# Fitting an antibody Fv to a helix-turn-helix domain

Target, a helix-turn-helix domain from Acidipropionibacterium jensenii: MTAQREEFLRTEEASEYLGGIPSGSLRAWRHQRKGPKSFKLGGVVRYRKSDLDAWIAQQYETSVVGDEVVTS

Starting Fv, heavy and light chains: VH: QVQLQQPGAELVKPGASVKLSCKASGYPFILSLMHWVKQRPGRGLEWIGRISTLFGFTKYNEKFKSKATLTVDKPSSTAYMQLSSLTSEDSAVYYCARGELRGVPSMDYWGQGTTVTVSS VL: QAVVTQESALTTSPGETVTLTCRSSTGAVTERHYANWVQEKPDHLFTGLIGGTSNRFPGVPARFSGSLIGNKAALTITGAQTEDEAIYFCALTKSLITVFGGGTKLTVL

Structure prediction before any mutation:
């Protein structure tokens, strides 16, 4: 593994990466301490690409309908 | 196997609206984007817009912003495009094309297209 | 809005290498334009070949490759085959807006 695999995205780049979620929604969620993980680097909000991927996977899991028909 | 099913043809009157469907199968529909593309005879392709199937967020070509409305129905894995106030300029073949949700634009699988004919 | 320009027509022969190009009116094409290449065969058969400049979609033959050459996106067919005769469209995306080129008709004689 190389040290160059992590990508840090600004809010507008994260918006594009997430299929067009408005940057305002990302900022509002950050203020509410929810949505994808984020951090500040040099006073600028950044999103780690791997954290965006994990957040998408979690949104898919909470949105799935019909695959949970097995009764235990 | 990925399939995008579109009706073959729609005959419509000027001034009316039409709602075109694109039924997806063979992949996780809600992890994708759906693009819509217009092709007129002897002309190239015009990108109309796209919709995220999980979030419902849309982006439109400005040219089509007052013409087209994109929606999805998650339970049926179906994307829709409504075209309003039809004129002869809207006679064309309309395709849906699958894209990846995450920020790398792609259009890997395409429907067979719906031919819309606006009769005068 | 950007104008995306392609050669209108190119002719090649089986076994030859041919390169199609895709240029933007707004400047150099970069990795951030995410160039896509799409093949149209008769009866409106559209197939994606390449996305993100150079990433072949699954099932696309290895003779198709994508790159940036000069200030343009490029699709190279190494060892063209008669079944490669088709129209090839490029698409460039910036700020979630996608623009298609006019398409290149490739003839393989």
């Amino acid at each position: 593994m190389t040290a160059q695999r992590e990508e840090f995205l600004r809010t507008e780049e994260a918006s594009e990466y997430l299929g067009g979620i408005p940057s305002g929604s990302l900022r509002a969620w950050r203020h509410q301490r929810k949505g994808p993980k984020s951090f500040k680097l040099g006073g600028v909000v950044r999103y780690r690409k791997s954290d965006l991927d994990a957040w998408i996977a979690q949104q898919y899991e909470t949105s799935v309908v019909g695959d949970e028909v097995v009764t235990s | 196997q990925v399939q995008l099913q579109q009706p073959g043809a729609e005959l419509v009157k000027p001034g009316a609206s039409v709602k075109l469907s694109c039924k997806a199968s063979g992949y996780p529909f809600i992890l994708s984007l759906m693009h819509w593309v217009k092709q007129r005879p002897g002309r190239g392709l015009e990108w109309i817009g796209r919709i995220s199937t999980l979030f419902g967020f849309t982006k439109y070509n400005e040219k089509f912003k007052s013409k087209a409305t994109l929606t999805v129905d998650k339970p049926s894995s179906t994307a829709y495009m409504q075209l309003s106030s039809l004129t002869s300029e809207d006679s064309a073949v309309y395709y849906c094309a699958r894209g990846e949700l995450r920020g790398v634009p792609s259009m890997d699988y395409w429907g067979q297209g719906t031919t819309v004919t606006v009769s005068s | 809005q950007a104008v995306v320009t392609q050669e209108s027509a190119l002719t090649t022969s089986p076994g030859e290498t041919v390169t199609l190009t895709c240029r933007s009116s707004t400047g150099a094409v970069t990795e951030r334009h995410y160039a896509n290449w799409v093949q149209e065969k008769p009866d409106h058969l559209f197939t994606g070949l390449i996305g993100g400049t150079s990433n072949r979609f699954p099932g696309v033959p290895a003779r198709f490759s994508g790159s940036l050459i000069g200030n343009k996106a490029a699709l190279t067919i190494t060892g063209a085959q008669t079944e490669d005769e088709a129209i090839y469209f490029c698409a460039l995306t910036k700020s979630l807006i996608t623009v298609f080129g006019g398409g290149t008709k490739l003839t393989v004689l």

The site includes a helical stretch around Glu13, Glu16 and Tyr17, a loop from Gly19 to Pro22, and another helical stretch from Asp53 to Ser63. Binder residues are marked heavy or light and numbered sequentially along each chain, not by an antibody scheme. All other residues are the target's.

Every structure and outcome here is a computed view of the interface, and none comes from the bench. Each mutant is compared with the working design, the best one up to that point.

## The helix face and the glycine loop

Does heavy I30L make the modelled association less stable?

Prediction: No, it becomes more stable. The starting Fv has no reliable placement on the target, whereas the mutant settles with heavy Leu30, in CDR-H1, against Tyr60. Leucine branches farther from the backbone than isoleucine, which may suit the aromatic ring better. This mutant becomes the working design.

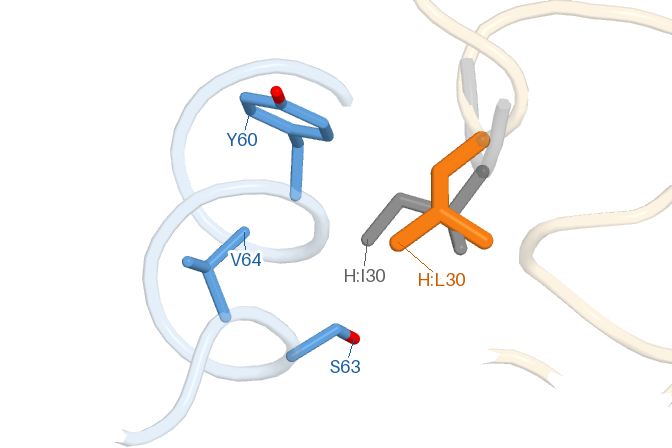
Heavy I30L near Tyr60, Ser63 and Val64, with the old side chain gray, the new one orange and target residues blue. Throughout, dashed lines are the polar contacts of just the one model drawn; the text goes by what most predictions agree on, which may be fewer bonds.

Does heavy L101R lose or gain predicted affinity?

Prediction: It loses a great deal. Heavy Leu101, in CDR-H3, rests on Ile56 and forms a backbone-to-backbone hydrogen bond with Gly19. With arginine, the model cannot place the Fv confidently. A long, charged side chain probably fits this nonpolar spot poorly, so leucine stays.

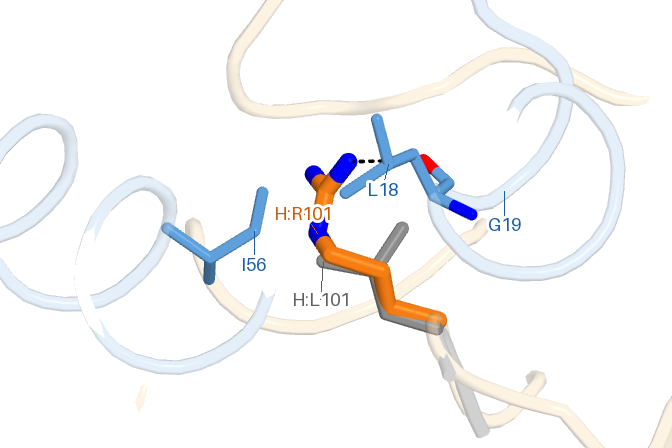
Heavy L101R near Leu18, Gly19 and Ile56.

A quick check on heavy L54S: gain, loss or wash?

Prediction: A large loss. Heavy Leu54, in CDR-H2, lies across Gln59 and Tyr60, and the serine mutant has no dependable pose. Serine is likely too small and polar to cover this helix face. It is not kept.

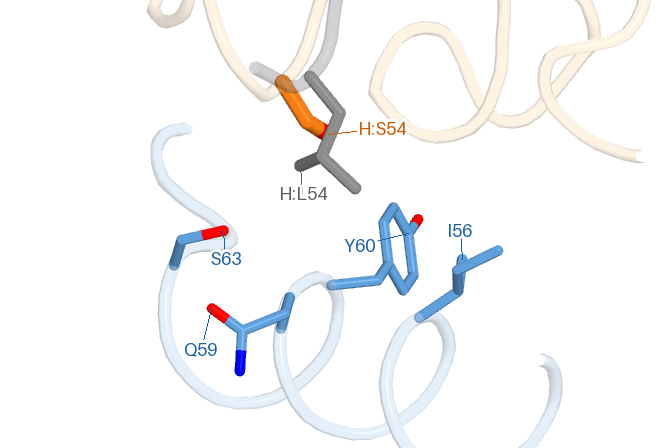
Heavy L54S near Ile56, Gln59, Tyr60 and Ser63.

Is heavy S52A worth making?

Prediction: Not for binding, as no real change is expected. Heavy Ser52 in CDR-H2 only grazes Gly19, and alanine sits more snugly against it. The hydroxyl seems dispensable, but the closer fit brings no advantage, and serine stays.

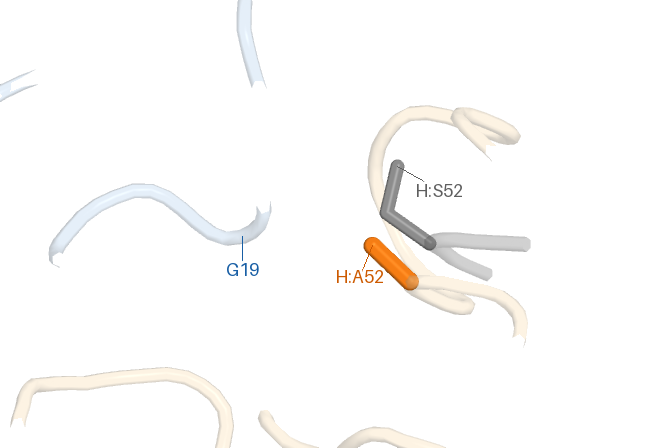
Heavy S52A beside Gly19.

Does heavy F57Y destabilize the modelled complex?

Prediction: No, stability is about the same. Heavy Phe57 in CDR-H2 covers Ile21 and Pro22, and tyrosine does so too while reaching Gly20. Heavy Ser52 also closes on Gly19, and light Arg32 gains a salt bridge to Glu13. Either ring appears to serve, and the working design keeps phenylalanine.

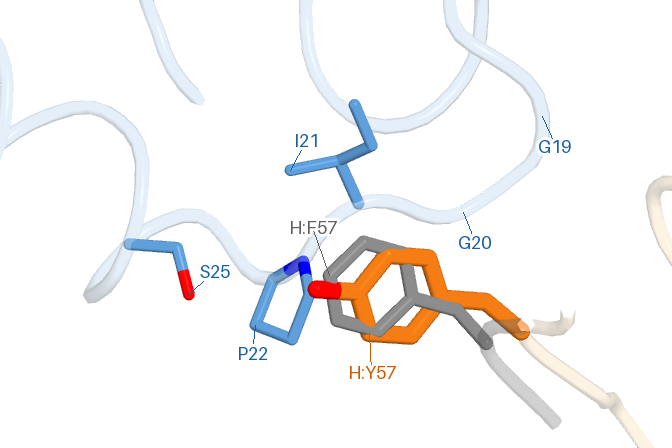
Heavy F57Y beside Gly19, Gly20, Ile21 and Pro22.

## Across the heavy and light loops

Do heavy L30I, L101V and R102K, with light R32K, lose or gain predicted affinity?

Prediction: They lose affinity. Heavy Arg102 in CDR-H3 lies against Tyr17 and Ile56 and forms a salt bridge with Asp53, while light Arg32 in CDR-L1 brushes Glu16. Lysine keeps their charge but lacks the flat guanidinium group, and valine shortens the side chain facing Ile56. The mutant, which also undoes the helpful heavy I30L, has no clear pose and is dropped with no single cause established.

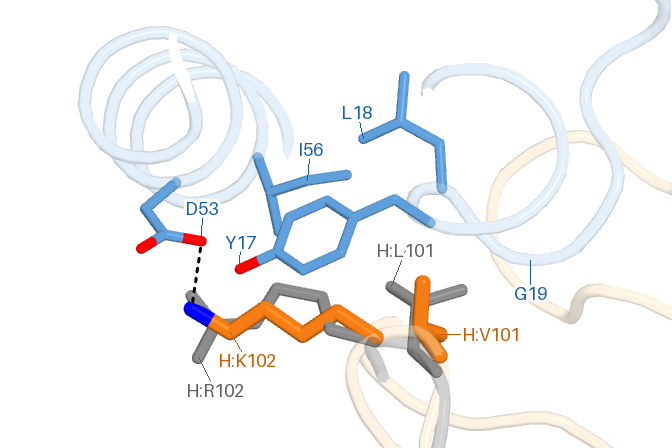
Heavy L101V and R102K near Tyr17, Gly19, Asp53 and Ile56.

What about heavy F55N with light Y34R, S95R and L96Y: gain, loss or wash?

Prediction: A loss. In the working design, heavy Phe55 of CDR-H2 nestles among Ile21, Trp55 and Gln59. Light Leu96 meets Glu16, light Ser95 skims it, and light Tyr34 has no lasting contact. The mutant's placement is uncertain. Losing a ring from a largely nonpolar patch is one plausible cause, though the light substitutions may contribute. None is kept.

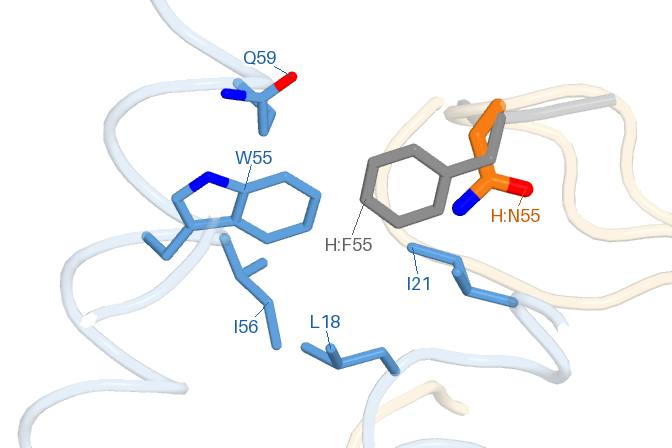
Heavy F55N near Ile21, Trp55 and Gln59.

Are heavy L30M, L31M, L101I and G103V worth making together?

Prediction: Probably not, since binding is expected to fall. Heavy Leu30 and Leu31 both lean on Tyr60, heavy Leu101 meets Ile56, and heavy Gly103 just reaches Tyr17. Methionines add flexibility and valine restricts a backbone that glycine leaves free. Either could explain why no firm pose emerges, and the set is discarded.

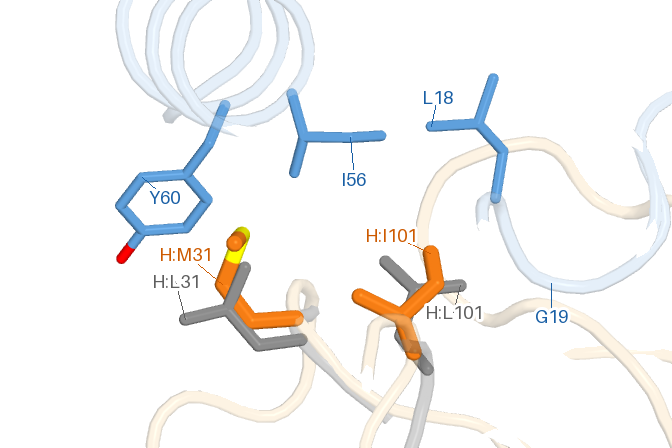
Heavy L101I and L31M near Gly19, Ile56 and Tyr60.

Do heavy Y27H, L54F and F57H, with light S95I, make the modelled association less stable?

Prediction: Yes, it becomes less stable. Heavy Tyr27 and light Ser95 have little or no target contact, so suspicion falls on the bulkier ring facing Gln59 and Tyr60 and the more polar one facing Ile21 and Pro22. The mutant gives no trustworthy pose to check this against, and the working design stands.

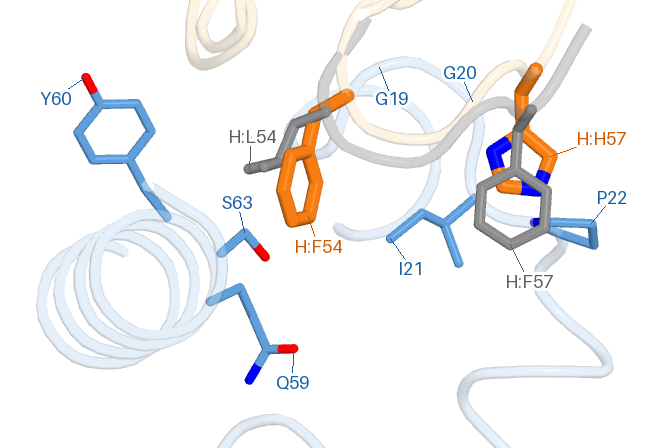
Heavy L54F and F57H near Ile21, Pro22, Gln59 and Tyr60.

Is predicted affinity lost or gained with heavy F55Y, F57A and L101I plus light R32Q?

Prediction: It is lost, along with a well-defined pose. Alanine removes the ring over Ile21 and Pro22, tyrosine adds a hydroxyl near Trp55, and glutamine removes a positive charge near Glu16. Their effects cannot be separated from each other or from that of isoleucine facing Ile56, and the mutant is set aside.

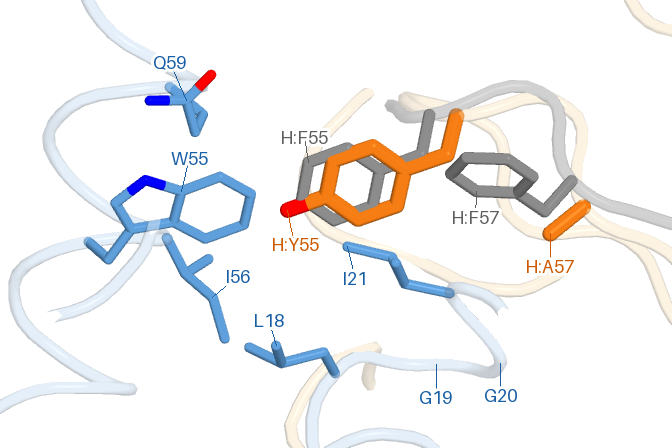
Heavy F55Y and F57A near Gly20, Ile21, Trp55 and Gln59.

Gain, loss or wash for heavy Y27N, L30S, F55M and R102L?

Prediction: A large loss, with no settled placement. Heavy Tyr27 has no steady partner, but the other substitutions remove the leucine on Tyr60, the ring beside Trp55 and the charge paired with Asp53. Disturbing several anchors at once is the likely cause. Nothing carries forward.

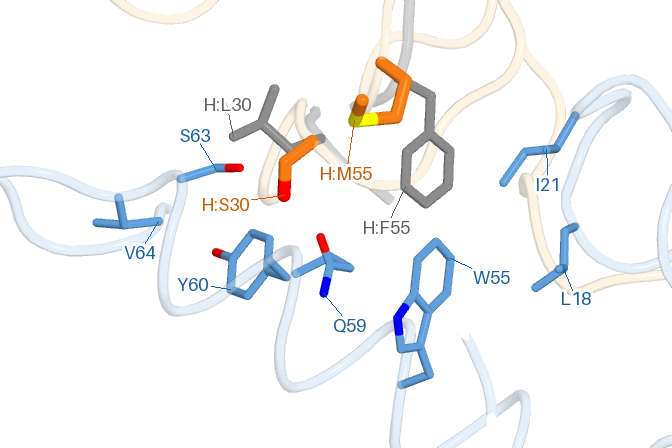
Heavy F55M and L30S, laid onto the working design's pose, near Ile21, Trp55, Gln59 and Tyr60.

## CDR-H3 and the Glu16 edge

Is it worth combining heavy S52N, L101I, V104P and P105F?

Prediction: Probably yes, as a gain in binding is expected. Heavy Val104 and Pro105 have no steady target contact. In the mutant, heavy Phe105 lies on Glu16 and Gly19, and heavy Pro104 grazes Glu16. Heavy Ile101 preserves the Gly19 backbone bond and the Ile56 contact, while heavy Asn52 lightly touches Leu18 and Ile21.

Elsewhere, heavy Pro28 reaches Tyr60, heavy Leu33 reaches Gly19, and heavy Phe57 reaches Trp29. Heavy Arg50 loses its hydrogen bond to the Gly19 backbone, heavy Leu54 leaves Tyr60, and light Leu96 leaves Glu16. The new ring is an appealing explanation, because glycine leaves backbone exposed for a flat side chain to cover, but credit belongs to the group. All four substitutions enter the working design.

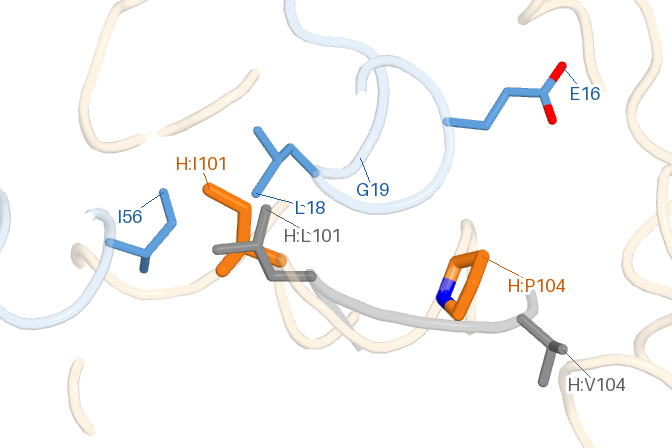
Heavy L101I and V104P near Glu16, Leu18, Gly19 and Ile56.

Does light Y34N destabilize the modelled complex?

Prediction: Yes. Light Tyr34 in CDR-L1 now rests against Glu16 and hydrogen-bonds to it, and asparagine seems too short to do either. Light Arg32 also loses a salt bridge to Glu13, and heavy Leu30 leaves Ser63. New hydrogen bonds from heavy Arg50 and Asn52 to the target backbone do not compensate, so tyrosine stays.

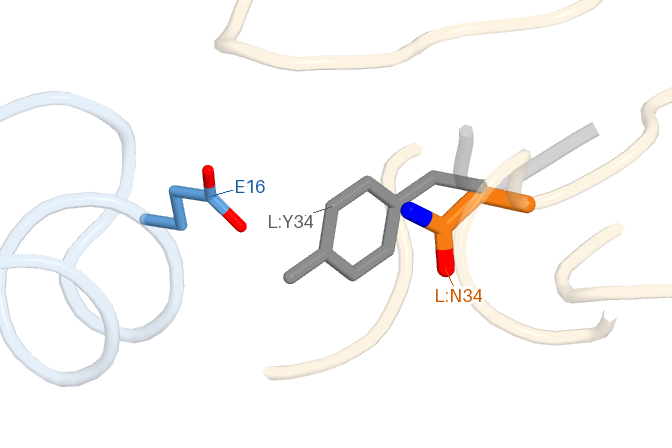
Light Y34N beside Glu16.

Does heavy P104N lose or gain predicted affinity?

Prediction: It gains a great deal. Heavy Pro104 only brushes Glu16, and asparagine makes no lasting contact, so the benefit looks indirect. Heavy Phe105 extends onto Gly20, and light Arg32 is no longer close to the like-charged Arg10. Releasing proline's backbone constraint may let CDR-H3 seat better. This mutant becomes the working design.

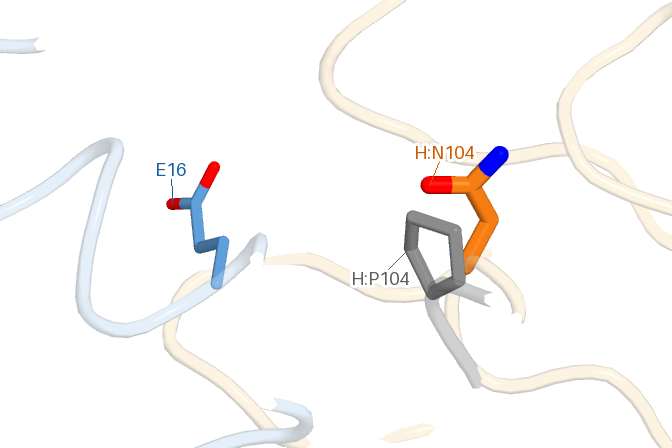
Heavy P104N near Glu16.

A quick check on heavy R102S: gain, loss or wash?

Prediction: A large loss. Heavy Arg102 lies along Tyr17 and Asp53 and pairs with the aspartate's charge. Serine keeps only the Tyr17 contact, and heavy Phe105 slips off Gly20. This single substitution suggests that arginine's reach and charge matter here, and arginine stays.

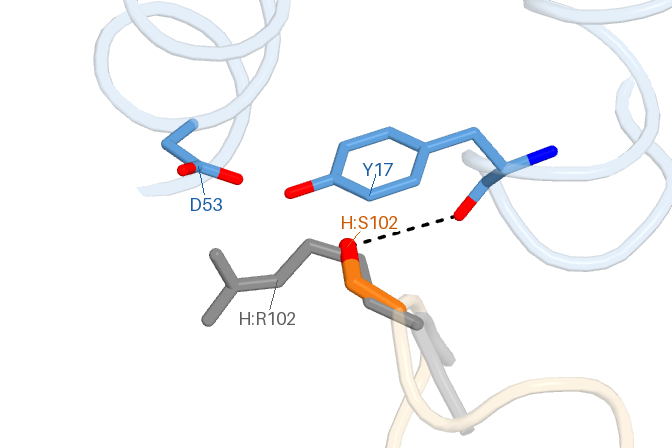
Heavy R102S near Tyr17 and Asp53.

Is heavy S106A with light Y34R, L96S and T98S worth making?

Prediction: Probably not, as binding is expected to fall sharply. Light Arg34 replaces tyrosine's packing and hydrogen bond with a salt bridge to Glu16. Light Leu96 in CDR-L3 covers Gly20, whereas serine only skims Glu16. Heavy 106 and light 98 have no steady contact before or after.

Heavy Asn52 gains hydrogen bonds to the target backbone. Heavy Ile101 packs against Gly19 but loses its backbone bond there, heavy Arg102 stops packing against Asp53, and heavy Phe105 leaves Gly20. The new polar contacts apparently cannot repay the disturbed fit, and the set is dropped.

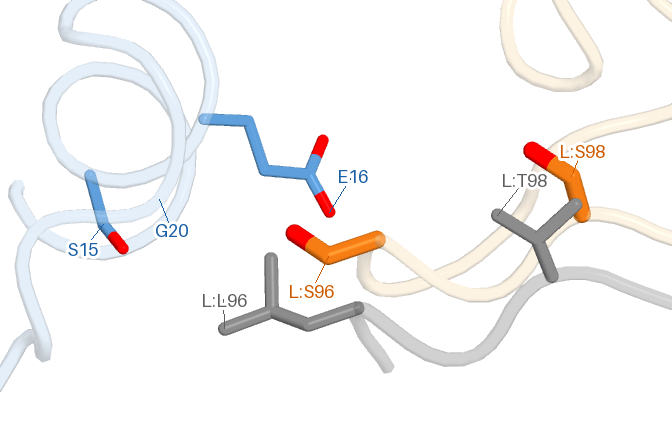
Light L96S and T98S near Ser15, Glu16 and Gly20.

Does light T93A make the modelled association less stable?

Prediction: Yes, much less stable. Neither threonine nor alanine at this CDR-L3 position holds a target contact, yet heavy Phe105 comes away from Glu16, Gly19 and Gly20. Heavy Asn52 and Gly103 gain hydrogen bonds to the target backbone without rescuing the result. Light Thr93 may support the neighbouring loops, though its contacts do not show how. It stays.

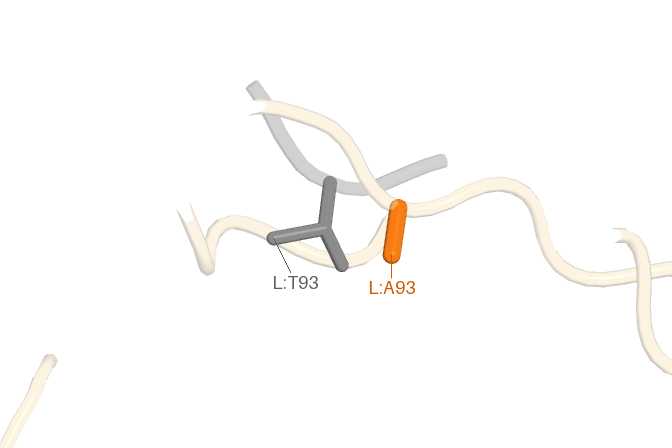
Light T93A, with no target residue close enough to draw.

## What this target wants

The best design overall is the heavy P104N mutant: VH: QVQLQQPGAELVKPGASVKLSCKASGYPFLLSLMHWVKQRPGRGLEWIGRINTLFGFTKYNEKFKSKATLTVDKPSSTAYMQLSSLTSEDSAVYYCARGEIRGNFSMDYWGQGTTVTVSS VL: QAVVTQESALTTSPGETVTLTCRSSTGAVTERHYANWVQEKPDHLFTGLIGGTSNRFPGVPARFSGSLIGNKAALTITGAQTEDEAIYFCALTKSLITVFGGGTKLTVL

Relative to the start, it carries heavy I30L, S52N, L101I, V104N and P105F, with the light chain unchanged. It is predicted to bind far better, with moderate confidence in the modelled interface.

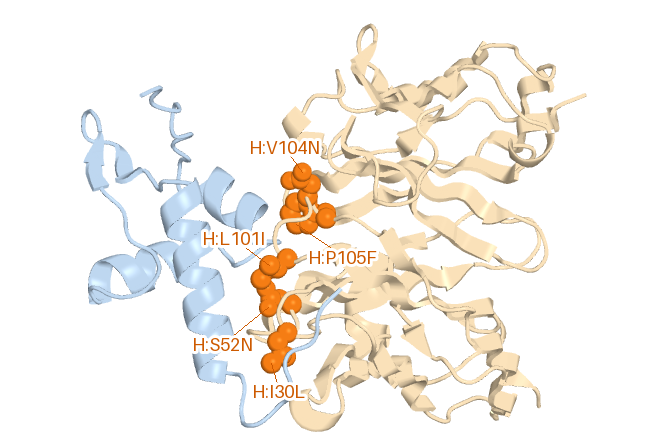
The whole final complex, with the target pale blue, the binder pale orange and side chains that differ from the start as orange spheres.

The predictions favor nonpolar cover for the helix around Tyr60, supplied by heavy Pro28, Leu30, Leu31 and Leu54. They favor aromatic rings around the glycine loop: heavy Phe55 by Ile21 and Trp55, phenylalanine or tyrosine at heavy 57 over Ile21 and Pro22, and heavy Phe105 across Glu16, Gly19 and Gly20. Heavy Leu33 and light Leu96 complete that cover, and heavy 101 suits leucine or isoleucine, with its backbone bonded to Gly19.

For the acidic residues, the favored partners are heavy Arg102 at Asp53, light Tyr34 at Glu16, and light Arg32 at Glu13 and Glu16. Behind the contact surface, the predictions prefer asparagine to proline at heavy 104 and threonine to alanine at light 93.

They argue against arginine at heavy 101 and against short polar replacements at heavy 54, heavy 102 or light 34. They also caution against giving up packing for extra hydrogen bonds or salt bridges, since several mutants gain such bonds and still bind less well in the model.